Scientist: An exposed phenylalanine sits on a helix of our target, a bacterial DUF4145 domain-containing protein, and a 63-residue minibinder is modelled against it.

The target sequence is MSWNSLNSLQSVQYKCGHCGNVVASNQGYFSNLGQRIYICPHCERPTHFAYGAQYPDVAPGNDVNHLPEELALLYKEARNSVAASAYTGSVLLCRKLLMNIGVKQGAEEGKPFIYYVNYLADQGYIPPNGRGWVDHIRKKGNEATHEIALMDKSDCEDLIAFSEMLMKFIYEFPNKIPAQGS

The starting binder is MFFKKYLEFFTEEEIKEMRKAFYKRLPKNYPPAGKISPEDAEKLFQEMLEAYFEFSKRFEKRQ

Folding the sequences together gives this model.
Amino acid sequence: MSWNSLNSLQSVQYKCGHCGNVVASNQGYFSNLGQRIYICPHCERPTHFAYGAQYPDVAPGNDVNHLPEELALLYKEARNSVAASAYTGSVLLCRKLLMNIGVKQGAEEGKPFIYYVNYLADQGYIPPNGRGWVDHIRKKGNEATHEIALMDKSDCEDLIAFSEMLMKFIYEFPNKIPAQGS
Amino acid sequence: MFFKKYLEFFTEEEIKEMRKAFYKRLPKNYPPAGKISPEDAEKLFQEMLEAYFEFSKRFEKRQ
């Protein structure tokens, strides 16, 4: 892809909300009111800088390789929801994600969220000293469905980070092991 | 050297328990379990330990 009529701009370093790379860009467009659009040198997509913020915002978390398609789509949706400031929505998607991971790992369907978090912890994916992690994740996931208060970005980031860790243990890391000796 | 950084968040006993749990569950969680070499299994454990370490740093910053 190429962009027409690109201007040279003062170089800026930012994390691209499209590809997630930390980049430095010096090309794009500007307005007479000091707004800027920078073209990412990695993915070539535009980022709008205005009002002290960037648009799109940065979706939290990292890509996880070797996910089943449905988990990959849920994970992507949860991350993108944060970038759209839909924080309570993102937490609810993380709940759905964790429950689906649990079922794929042999847990019984149709159980409350807390059951799946405990199930995954009991399967050995959480270290013995990780009880505090589990307690926090259970609390935040329950607040999203049982509290009037809205979730914030930090809540989303915690659930996304926890989900990322679990999915790496369950799906990505096993695919780094040779299927057989040579 | 790599054990030194993990001791910021985990005791040696905790790491030992994590290793024991990992190896106990290995055939159940990592197909084909009968074909993995001891060297590859230990390499995977070290990757999992690094992931636990990175996640633990996040939790520490919240205190």

What surrounds that ring?

Colleague: It is the target's F169, with M165 on the same helix, F173 and P174 in the following loop, and Y125, P127 and P128 nearby. The target's acidic E157 and D158 lie farther back along the helix. Every structure and outcome here comes from prediction, with no binding measured. Each design is compared with the parent, the best binder so far.

Scientist: Take L44→V. In the binder's third helix, L44 rests on the target's F173 and I177. Does the variant show enhanced predicted affinity over the parent?

Colleague: No, it is comparable. The variant has no reliable pose, so I can't say what the shorter valine touches. The parent stays.

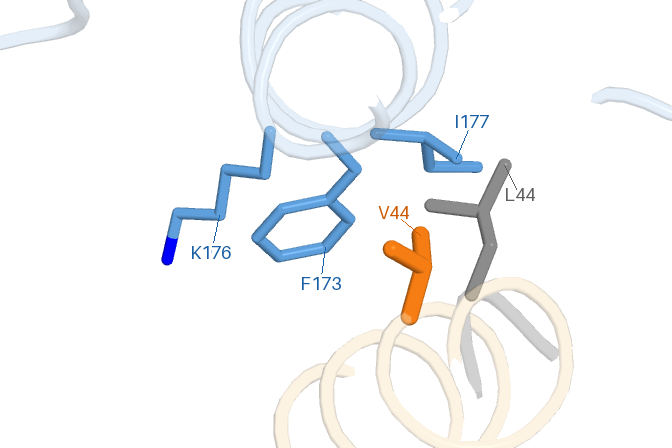
L44→V near the target's F173, K176 and I177, with the old side chain gray, the new one orange and target residues blue. The close-ups each come from a single predicted structure, whose polar contacts are dashed; a bond that most other predictions lack is treated as absent in the text.

Scientist: The binder's loop residue N29 hydrogen-bonds to the target's Y125. Does N29→D lose or gain affinity?

Colleague: Neither gain nor loss is predicted. Aspartate is similar in shape and keeps that hydrogen bond, which may be why the added charge matters little.

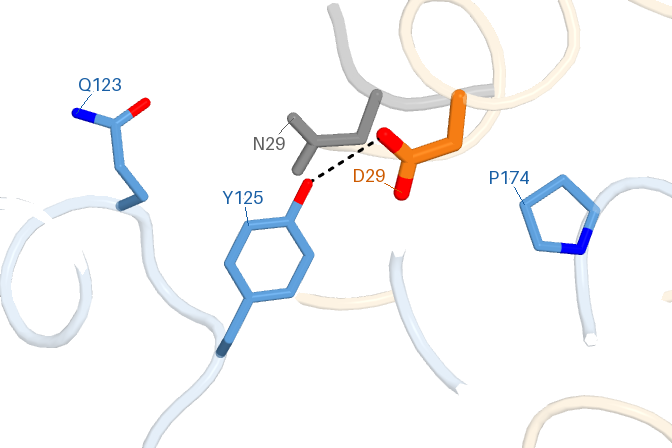
N29→D with the target's Q123, Y125 and P174.

Scientist: R58, in the binder's third helix, forms a salt bridge with the target's D158 and lies against E157 and A161. After R58→M, does the binder attach better?

Colleague: No, about as before in the prediction. The pose is too uncertain to describe, but methionine cannot form a salt bridge, so that pairing seems dispensable.

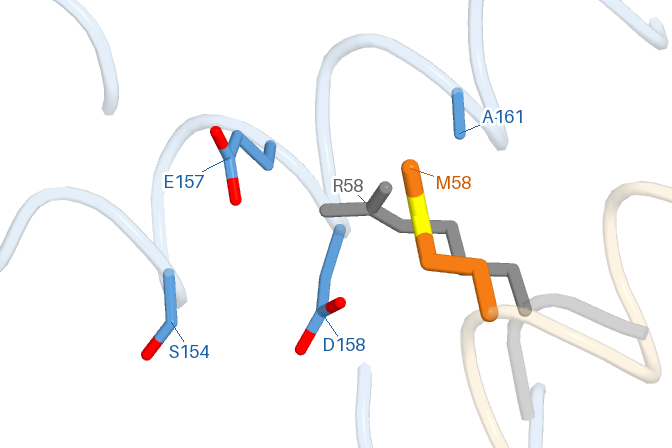
R58→M with the target's S154, E157, D158 and A161.

Scientist: On the same helix, Y52 hydrogen-bonds to the backbone of the target's Y125 and packs against Y125, P127, W133, M165 and F169. Is Y52→P likely to hurt the interaction?

Colleague: Yes, it is predicted to hurt, and no dependable pose emerges. Proline lacks the backbone NH that a helix needs, so it probably distorts the helix carrying much of the interface. We keep the parent.

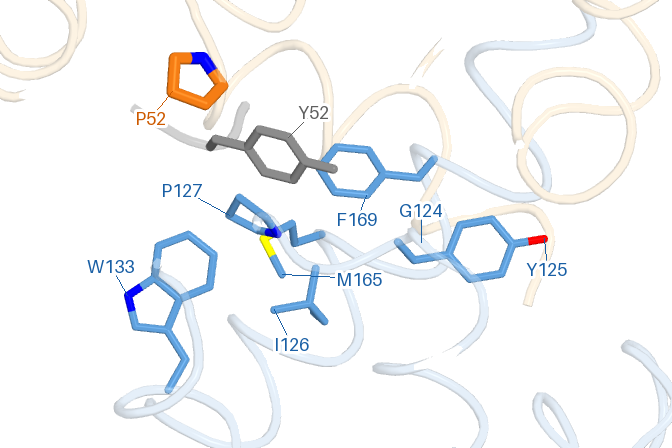
Y52→P laid onto the earlier design's pose, with the target's G124, Y125, I126, P127, W133, M165 and F169.

Scientist: Back to the binder's R58 and its salt bridge with the target's D158. Tighter or looser binding after R58→Y?

Colleague: Tighter, by the prediction. Tyrosine hydrogen-bonds to D158 and the backbone of E157 while resting on A161. Since methionine brings no gain, the benefit may come from combining a rigid ring with a hydrogen-bond donor. Contacts also shift elsewhere, with the binder's F55 trading the target's A161 for E164. This design becomes the parent.

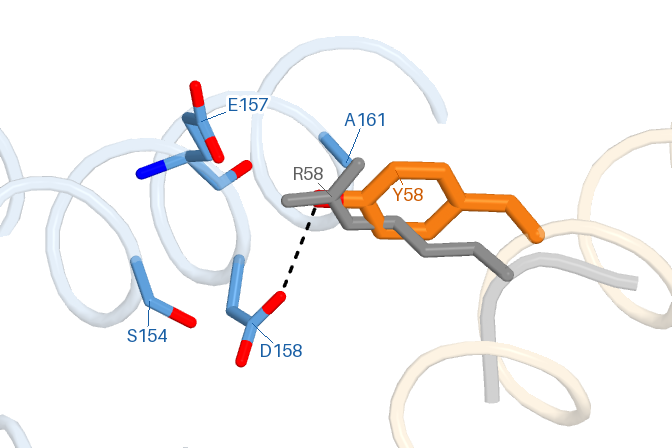
R58→Y with the target's S154, E157, D158 and A161.

Scientist: K43, also in the binder's third helix, has no lasting contact with the target. Characterise the binding outcome of K43→E.

Colleague: Predicted binding is unchanged. Glutamate finds no steady partner either, so the reversed charge probably has little to act on.

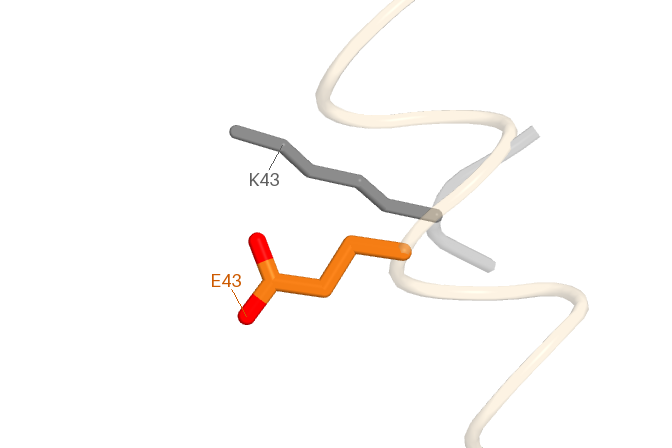
K43→E, with no target residue near enough to be drawn.

Scientist: In this parent, the binder's loop residue Y30 touches the target's I177 and hydrogen-bonds to its backbone. Does Y30→L enhance affinity?

Colleague: No, computed affinity is comparable. Leucine still leans on I177 but cannot make the hydrogen bond, which suggests that bond contributes little.

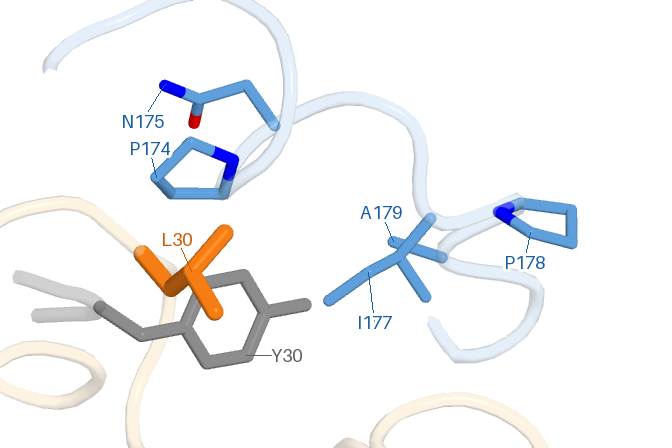
Y30→L with the target's P174, N175, I177, P178 and A179.

Scientist: K28, in the same binder loop, makes no consistent target contact. Does K28→R gain or lose affinity?

Colleague: The model shows neither. Arginine reaches the target's Q105, lying against it and hydrogen-bonding to its backbone, and also bonds to Q123. Meanwhile the binder's Y30 stops packing against the target's I177. Exposed hydrogen bonds compete with water, which may explain why these add so little.

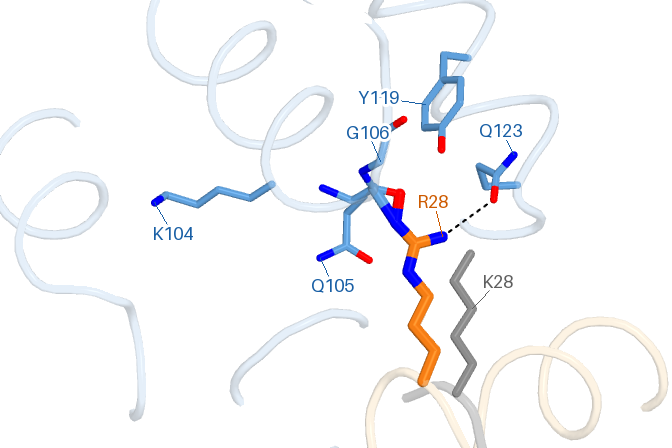
K28→R with the target's K104, Q105, G106, Y119 and Q123.

Scientist: F10, in a loop ahead of the binder's second helix, covers the target's P127, P128 and N129. Does the binder attach better after F10→P?

Colleague: No, it is predicted to attach far less well, and its placement becomes unreliable. Aromatic rings stack well on prolines, so losing that cover may be costly. The new proline could also bend the binder's loop, and this design can't separate those explanations. The parent stays.

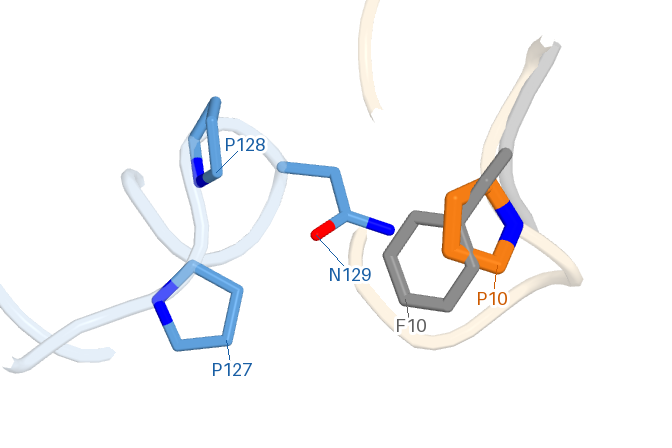
F10→P with the target's P127, P128 and N129.

Scientist: E47, in the binder's third helix, has a salt bridge with the target's K176. Is E47→H likely to hurt?

Colleague: No, the modelled interaction stays about the same. Histidine gives up the salt bridge and settles against the target's F173, while the binder's M48 loses touch with that ring. Packing shifts elsewhere too, and the gains and losses may simply cancel.

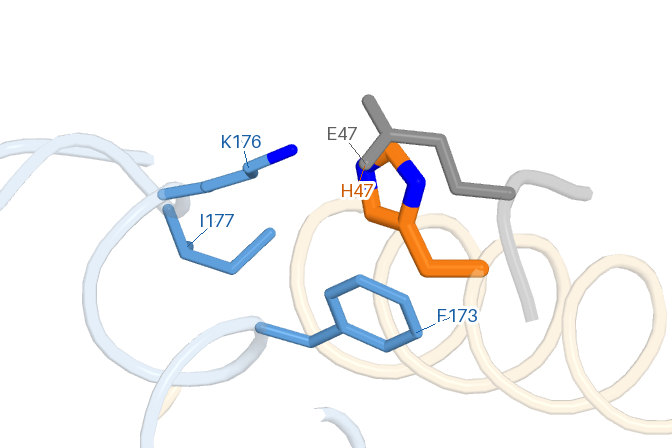
E47→H with the target's F173, K176 and I177.

Scientist: The binder's N29 has no steady target contact in the current parent. Tighter or looser after N29→S?

Colleague: Neither, really, in the prediction. Serine only grazes the target's P174. Together with the aspartate result, that suggests small polar residues are interchangeable here.

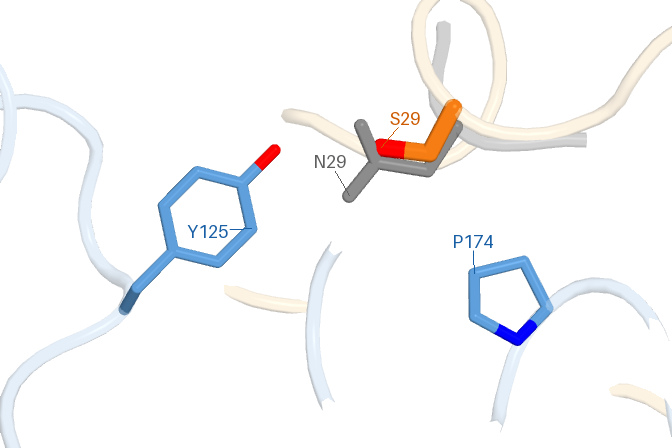
N29→S with the target's Y125 and P174.

Scientist: F55, in the binder's third helix, sits against the target's W133, E164 and M165. What is the binding outcome of F55→W?

Colleague: It is computed to be unchanged. Tryptophan keeps those partners and extends to the target's F169. There seems to be room for the larger ring, but the contacts don't explain why it brings no benefit.

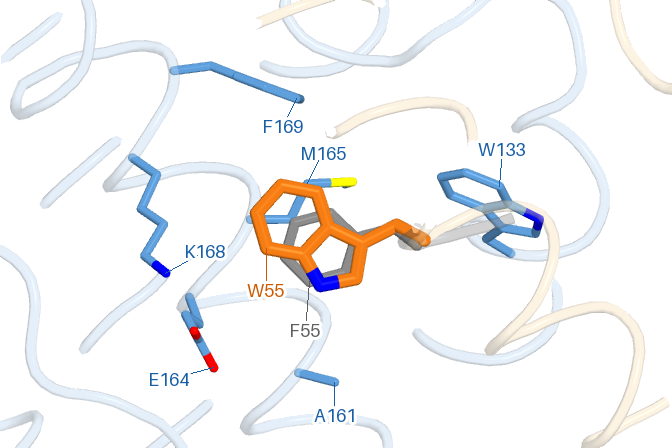
F55→W with the target's W133, A161, E164, M165, K168 and F169.

Scientist: The binder's Y52 now packs against the target's P127 and F169 and still hydrogen-bonds to the backbone of Y125. Does Y52→L show enhanced affinity over the parent?

Colleague: Yes, predicted affinity is enhanced. Leucine keeps P127 and F169 without the hydrogen bond. Elsewhere, the binder's E47 gains packing on the target's F173, while its F55 and R62 lose packing on W133 and D158, respectively. A compact nonpolar side chain may fit this patch more easily, and leucine favors a helix where proline disrupts one. We carry it forward alongside Y58.

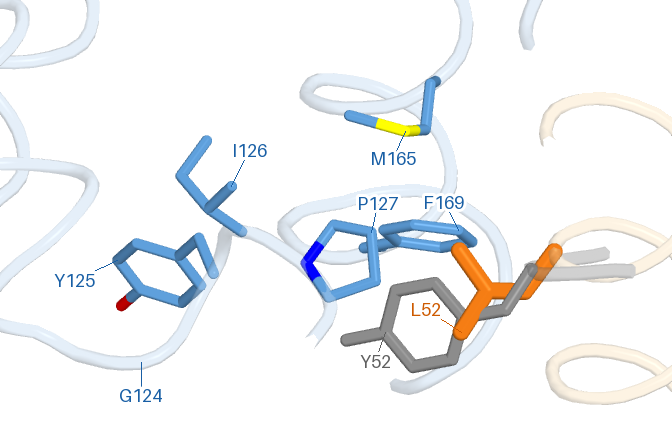
Y52→L with the target's G124, Y125, I126, P127, M165 and F169.

Scientist: R25, in the binder's second helix, lies against the target's Y125. Does R25→I lose or gain affinity?

Colleague: It shows a large predicted gain. Isoleucine nestles among the target's Y125, F169, I170 and P174, and the binder's F22 also comes onto F169. That surface is largely hydrophobic, so a branched hydrocarbon probably seals it from water better than a long, charged arginine. This is the new parent.

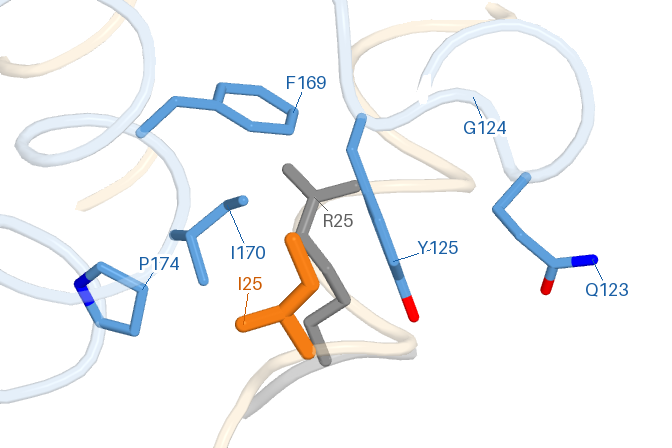
R25→I with the target's Q123, G124, Y125, F169, I170 and P174.

Scientist: Now I25→E, replacing the binder's isoleucine that touches the target's Y125, F169, I170 and P174. Does it attach better than before?

Colleague: No, it is expected to attach much less well. The pose shifts, glutamate holds no steady contact, and the binder's F22 comes away from the target's F169, F173 and P174. Some contacts appear along the binder's third helix, apparently without compensating. Burying a carboxylate in this patch would probably cost too much, consistent with arginine also faring worse than isoleucine. We keep I25.

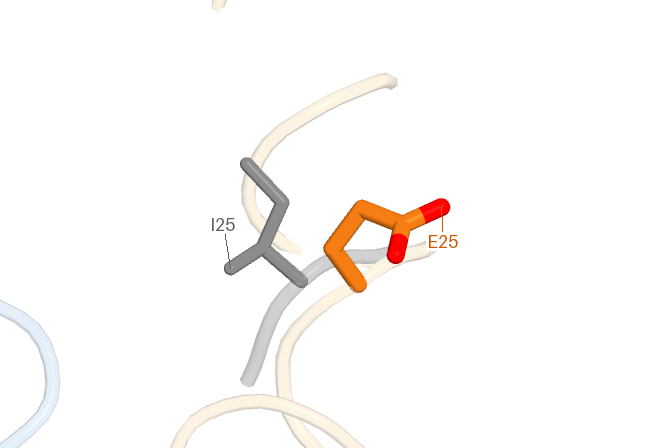
I25→E with the old binder laid onto the new pose and no target residue near enough to be drawn.

Scientist: The binder's Y30 now hydrogen-bonds to the backbone of the target's P174. Is Y30→R likely to hurt the interaction?

Colleague: No, it is predicted to stay much the same. Arginine bonds to the backbones of P174 and K176, and the binder's N29 gains hydrogen bonds to the target's I170 and N175. However, the binder's I25 loses F169 and P174, so the polar gains may be offset by poorer packing. The parent stays.

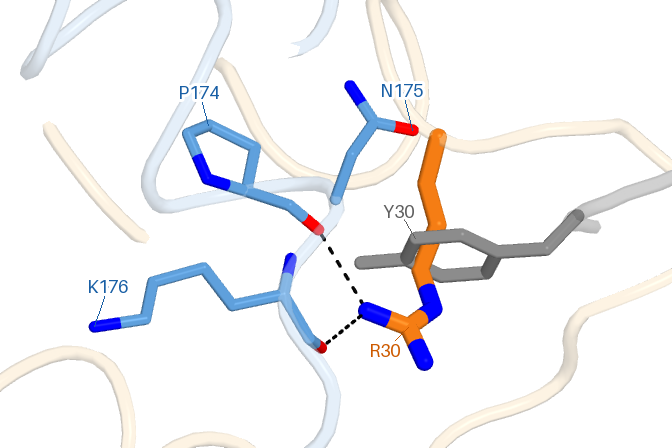
Y30→R with the old binder laid onto the new pose, showing the target's P174, N175 and K176.

Scientist: Which design is best overall?

Colleague: The one with R25→I + Y52→L + R58→Y. It is predicted to bind far better than the starting binder, and its interface is modelled with confidence.

Its sequence is MFFKKYLEFFTEEEIKEMRKAFYKILPKNYPPAGKISPEDAEKLFQEMLEALFEFSKYFEKRQ

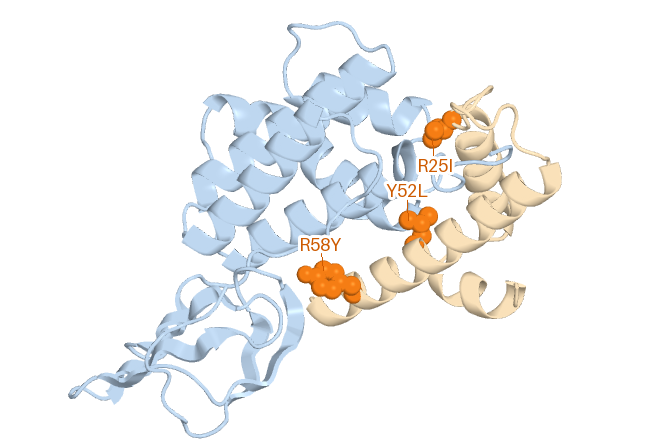
The whole final complex, with the target pale blue, the binder pale orange and the side chains that differ from the start as orange spheres.

Scientist: So what does this target want from a binder?

Colleague: The predictions favor nonpolar cover around the target's F169. That means a branched hydrophobe at binder position 25, facing Y125, F169, I170 and P174, and a helix-friendly leucine at 52, which ends up against P127 and M165. They also favor keeping the binder's F10 over the target's P128, and placing a ring with a hydrogen-bond donor at 58, near A161 and D158.

In the final model, the binder's F22 and M48 also cover the target's F169 and F173, its F55 and F59 cover M165, and its R62 pairs with E157 and D158. Of these, only position 55 is varied, and it accepts tryptophan too.

The predictions disfavor charge at binder position 25 and proline at 10 or 52. The substitutions at 28, 29, 30, 43, 44 and 47 make little difference, even when they add hydrogen bonds, so the models favor fitting the hydrophobic patch over collecting polar contacts at its rim.